# Nanobody design against the HTH deoR-type domain-containing protein from Lactobacillales

Target sequence: MAESRLFRILYLLLEKGSTTAPELARLFEVSVRTIYRDIERLSMAGIPLYSIPGKTGGIFLMKDFVLELIFFKLRK

Starting nanobody, numbered sequentially along the chain: EVQLQASGGGLVQAGGSLRLSCAASGSVDGYLGWAWYRQSPGKERELVAKSDDDRTEYADSVKGRFTISNDAAKNTVDLQMNSLKPEDTAVYYCNAEAFLLGYGSARIEDVWGQGTQVTVSS

All structures and binding effects here come from computed models of the complex, not from measurements.

## CDR3 and the target's helical face

The first variant is p.Ile108Arg, at a CDR3 isoleucine that rests against target Arg37. Placed in the starting design, it shifts predicted binding unfavorably. The variant has no reliable pose, so its contacts are unknown, but a positive charge beside Arg37 would plausibly be repelled. The starting sequence remains the working design.

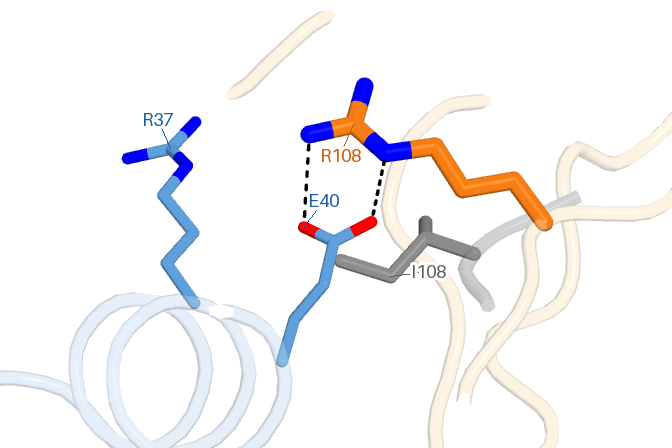
The p.Ile108Arg site, with the old side chain in gray, the new one in orange, and target Arg37 and Glu40 in blue. The close-ups each come from a single predicted structure, whose polar contacts are dashed; the text goes by what most predictions agree on, which may be fewer bonds.

Next comes p.Tyr31Glu/p.Asp53Leu/p.Glu97Tyr/p.Leu101Val. Binder Tyr31 grazes target Tyr36, Asp53 touches target Ser31 and hydrogen-bonds to the Val32 backbone, and Glu97 forms salt bridges with target Arg33 and Arg37. Binder Leu101 nestles among target Leu49, Tyr50, Ser51 and Ile59. With these changes, predicted binding is down against the working design. No dependable pose emerges. Losing the salt bridges may be costly, though no single change can be blamed.

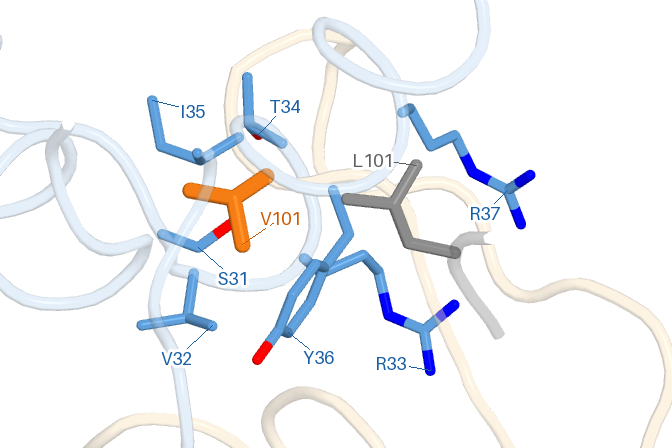
The p.Leu101Val change, with the variant laid onto the earlier design's pose and target residues Ser31 to Arg37 drawn.

In CDR3, p.Phe99Val replaces a ring that lies against target Tyr36 and Ile39. As long as it is included, the binder is expected to underperform the working design. Its placement is uncertain, but the short, branched valine may not reach this hydrophobic patch.

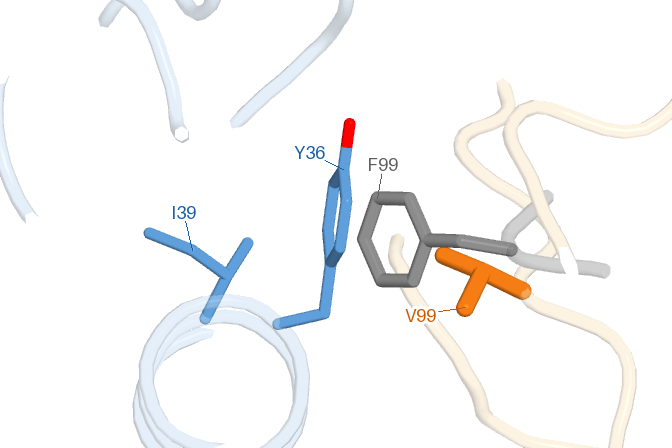
The p.Phe99Val site with target Tyr36 and Ile39.

## CDR1, CDR2 and the middle of CDR3

The change p.Leu32His alters a CDR1 leucine that sits against target Arg33 and Tyr36. In the model, the binder ends up binding worse, with no clear pose. Leucine probably suits the tyrosine ring and the aliphatic stem of the arginine better than a polar imidazole does.

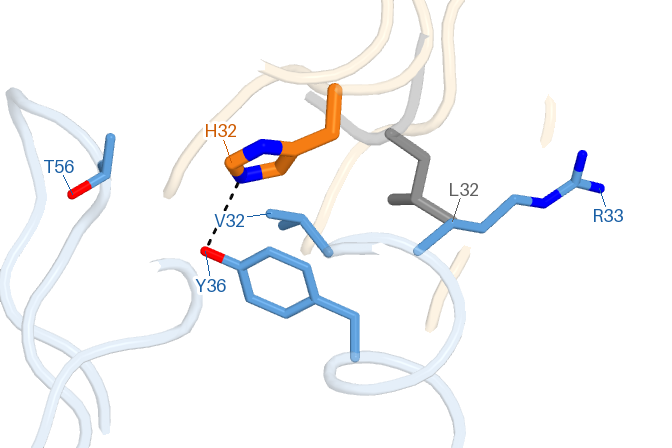
The p.Leu32His site with target Val32, Arg33, Tyr36 and Thr56.

The variant p.Phe99Tyr/p.Gly102Asp/p.Tyr103Asp/p.Gly104Ser alters the ring beside target Tyr36 and the stretch beyond it. Binder Gly102 brushes target Leu49 and Tyr50, Tyr103 leans on target Tyr50 and Met62, and the Gly104 backbone hydrogen-bonds to target Ser43 and Leu49. Together the changes shift computed binding unfavorably. The new contacts are unresolved, but replacing both glycines could restrict the loop's shape, and the aspartates would bring charge to a largely nonpolar surface.

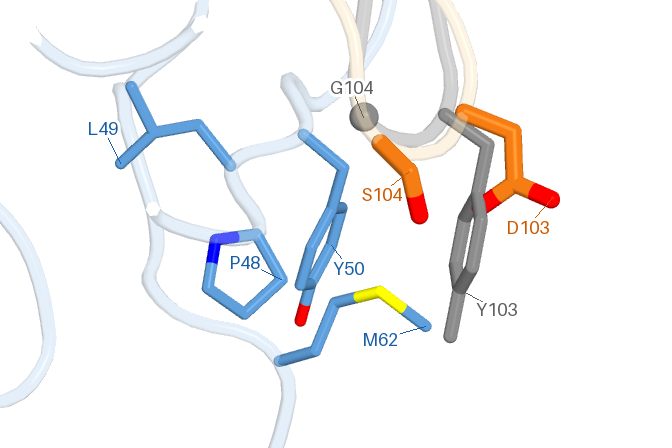
The p.Gly104Ser and p.Tyr103Asp sites with target Pro48, Leu49, Tyr50 and Met62.

In CDR2, p.Arg55Thr replaces an arginine that has no lasting contact with the target. Predicted binding is flat, and the working design keeps Arg55. Threonine finds no steady partner either, which probably explains the indifference.

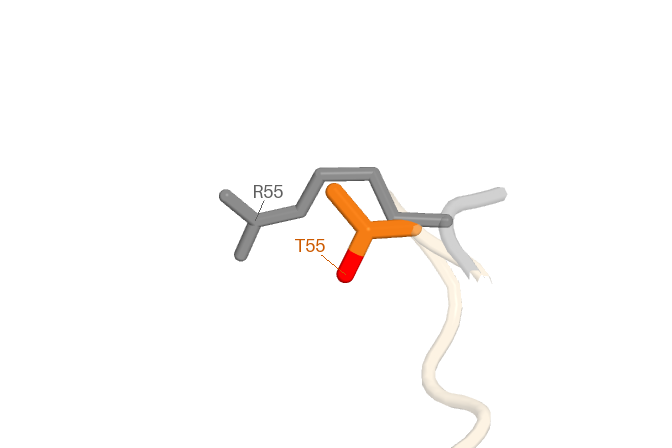
The p.Arg55Thr site, with the old binder laid onto the new pose and no target residue near enough to draw.

With p.Leu32Gln, an amide replaces the leucine beside target Arg33 and Tyr36. A binder carrying it is predicted to underperform the working design and cannot be placed with confidence. Glutamine is close to leucine in size, so its polarity is the likelier problem.

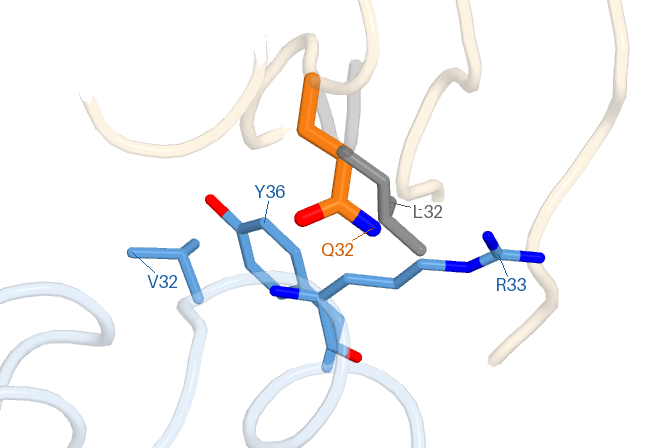
The p.Leu32Gln site with target Val32, Arg33 and Tyr36.

The change p.Leu32Tyr offers the same target pair, Arg33 and Tyr36, a large aromatic ring. The binder ends up with worse modelled binding and an unsettled pose. Taken with histidine and glutamine, this suggests a site that prefers a compact aliphatic side chain.

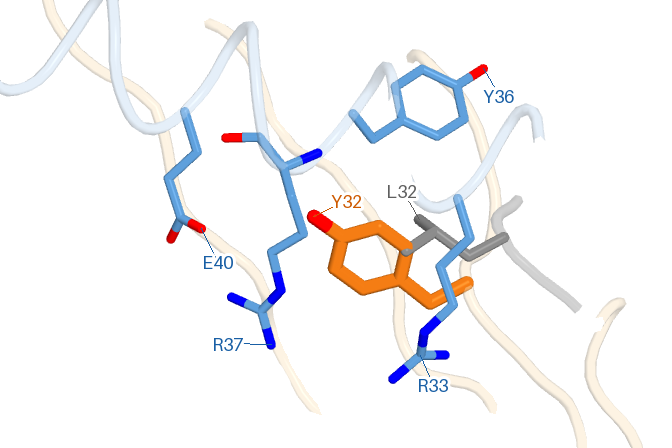
The p.Leu32Tyr site with target Arg33, Tyr36, Arg37 and Glu40.

## Around target Tyr36 and Ser51

The next variant is p.Asp29Val/p.Phe99Tyr/p.Gly102Tyr/p.Ile108Val. Asp29 in CDR1 hydrogen-bonds to target Ser51. In CDR3, Phe99 meets target Tyr36 and Ile39, Gly102 skims target Leu49 and Tyr50, and Ile108 meets target Arg37. The combination moves predicted binding in an unfavorable direction. Without a trustworthy pose, the contacts do not explain which change matters.

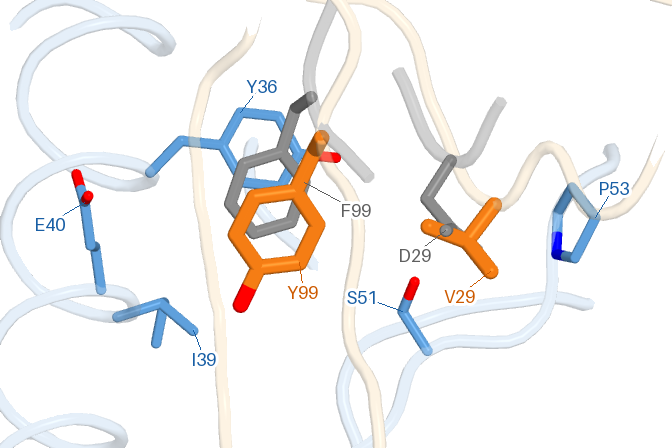
The p.Phe99Tyr and p.Asp29Val sites with target Tyr36, Ile39, Glu40, Ser51 and Pro53.

The change p.Leu101Asn affects the leucine lodged among target Leu49, Tyr50, Ser51 and Ile59, a residue whose backbone also hydrogen-bonds to Ser51. Computed binding is down against the working design. The pose is undetermined, but asparagine presumably makes a poor substitute in such hydrophobic surroundings.

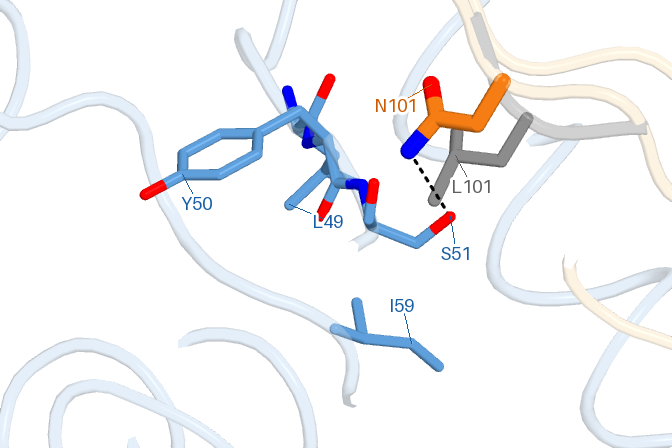
The p.Leu101Asn site with target Leu49, Tyr50, Ser51 and Ile59.

With p.Phe99Ser, a small polar residue replaces the ring against target Tyr36 and Ile39. This binder is expected to fall short of the working design, and its contacts cannot be assigned. As with valine, the side chain probably offers too little nonpolar reach.

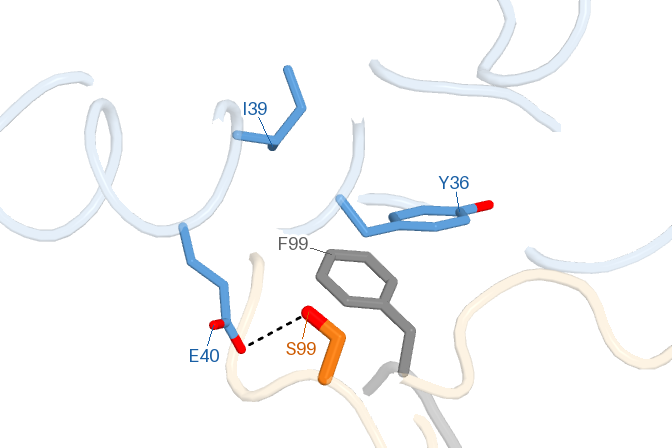
The p.Phe99Ser site with target Tyr36, Ile39 and Glu40.

The change p.Asp29Phe replaces the aspartate that hydrogen-bonds to target Ser51. The binder ends up with far better predicted binding, and this variant becomes the working design. Phe29 settles against target Tyr36, Ser51, Gly57, Gly58 and Ile59. Elsewhere, binder Ser105 gains a backbone-to-backbone hydrogen bond with target Leu49, and the binder's Ile108 backbone gains one to target Glu40. The likely reason is that the ring fills a space between the target's helix and loop, where glycines leave room for a flat side chain. Burying that surface may be worth much more than the lost hydrogen bond.

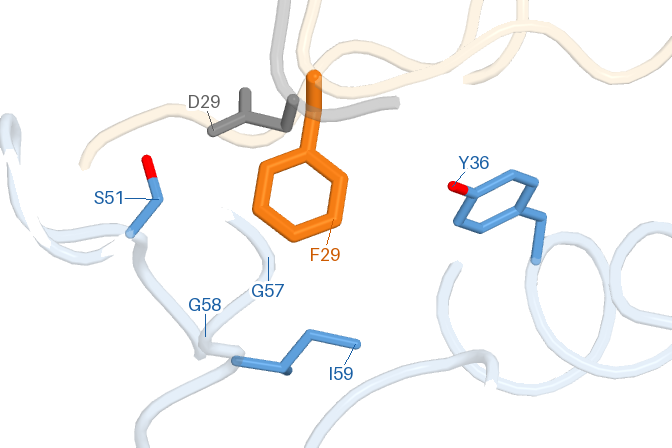
The p.Asp29Phe site with target Tyr36, Ser51, Gly57, Gly58 and Ile59.

## CDR3 and its neighboring loops

In CDR3, p.Arg107Lys swaps an arginine that only lightly touches target Glu40. Placed in the working design, it shifts predicted binding very unfavorably and leaves no reliable pose. The charge is preserved and the old contact is slight, so the contacts do not explain a loss this large.

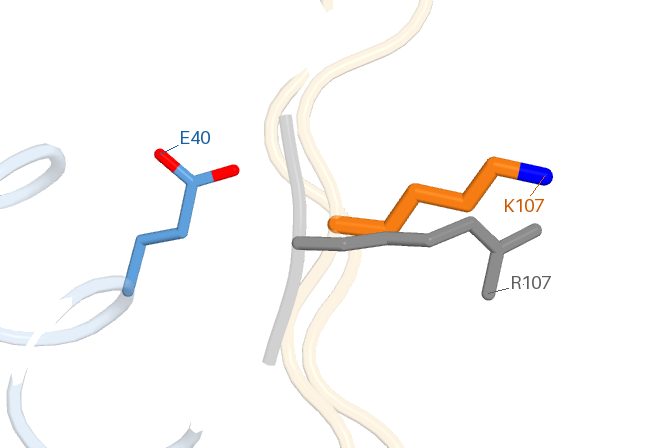
The p.Arg107Lys site with target Glu40.

The variant p.Phe29Pro/p.Leu101Ile/p.Gly104Arg/p.Ser105Val alters the ring between target Tyr36 and Ile59, the leucine beside target Tyr50, and two residues whose backbones pair with that of target Leu49. Modelled binding is sharply down. The new contacts are unknown. Loss of the ring and distortion of CDR3 are both plausible causes, and this variant cannot separate them.

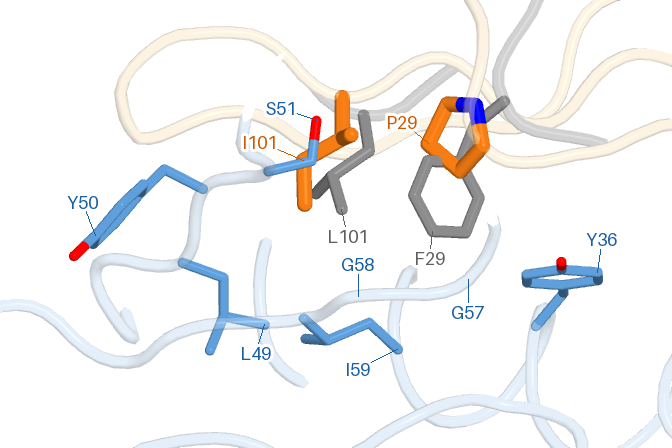
The p.Leu101Ile and p.Phe29Pro sites with target Tyr36, Leu49 to Ser51, and Gly57 to Ile59.

Next is p.Tyr31Ile/p.Phe99Leu/p.Leu100Phe/p.Tyr103Asn. Binder Tyr31 grazes target Tyr36, Phe99 lies against target Tyr36 and Ile39, Leu100 has no steady partner, and Tyr103 rests on target Tyr50 and Met62. With these changes included, the binder is predicted to outbind the working design, and all four are carried forward. Ile31 still only brushes target Tyr36, Leu99 keeps that tyrosine but loses Ile39, and neither Phe100 nor Asn103 holds a lasting contact. These contacts do not account for the gain, and no single change can take the credit. They do suggest that positions 99 and 103 need not be aromatic in this setting.

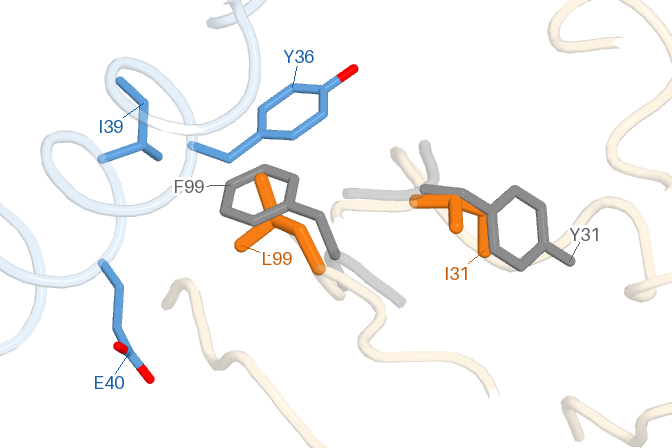
The p.Phe99Leu and p.Tyr31Ile sites with target Tyr36, Ile39 and Glu40.

The variant p.Leu32Phe/p.Asp53Ser/p.Glu97Arg/p.Leu101Phe spans all three CDRs. Binder Leu32 now contacts target Arg33, Tyr36 and Arg37, while Asp53 hydrogen-bonds to target Ser31 and touches Arg33. Binder Glu97 pairs with both arginines, and Leu101 sits against target Leu49 to Ser51 and Ile59. The binder ends up with far worse predicted binding, so the working design stands. No convincing pose is found. Arg97 would likely repel the target's arginines, and the larger rings may crowd their sites, but these effects are not isolated.

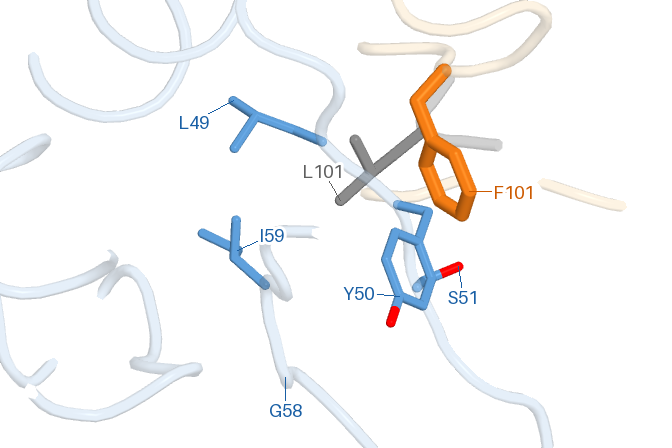
The p.Leu101Phe change, with the variant laid onto the earlier design's pose and target Leu49, Tyr50, Ser51, Gly58 and Ile59 drawn.

## The whole interface

The best design carries p.Asp29Phe/p.Tyr31Ile/p.Phe99Leu/p.Leu100Phe/p.Tyr103Asn. It is predicted to bind far better than the starting nanobody, with moderate confidence in the modelled interface.

Final sequence: EVQLQASGGGLVQAGGSLRLSCAASGSVFGILGWAWYRQSPGKERELVAKSDDDRTEYADSVKGRFTISNDAAKNTVDLQMNSLKPEDTAVYYCNAEALFLGNGSARIEDVWGQGTQVTVSS

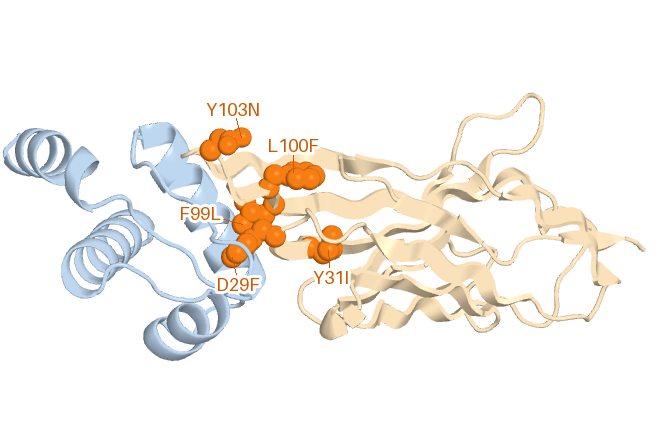
The final complex, with the target in pale blue, the binder in pale orange, and side chains that differ from the start as orange spheres.

The predictions favor a binder with a hydrophobic center: phenylalanine at 29 between target Tyr36 and the Gly57 to Ile59 loop, leucine at 32, leucine or phenylalanine at 99, and leucine at 101. Beside it, acidic binder residues Asp52, Asp53 and Glu97 meet the target's Ser31, Arg33 and Arg37 patch, although none is tested alone. The backbones of binder Ser105, Ala106 and Ile108 hydrogen-bond to target Leu49, Ser43 and Glu40, respectively, which argues for preserving this part of CDR3.

The predictions disfavor polar or bulky replacements at binder position 32, small side chains at 99, asparagine at 101, lysine in place of Arg107, and added positive charge facing the target's arginines.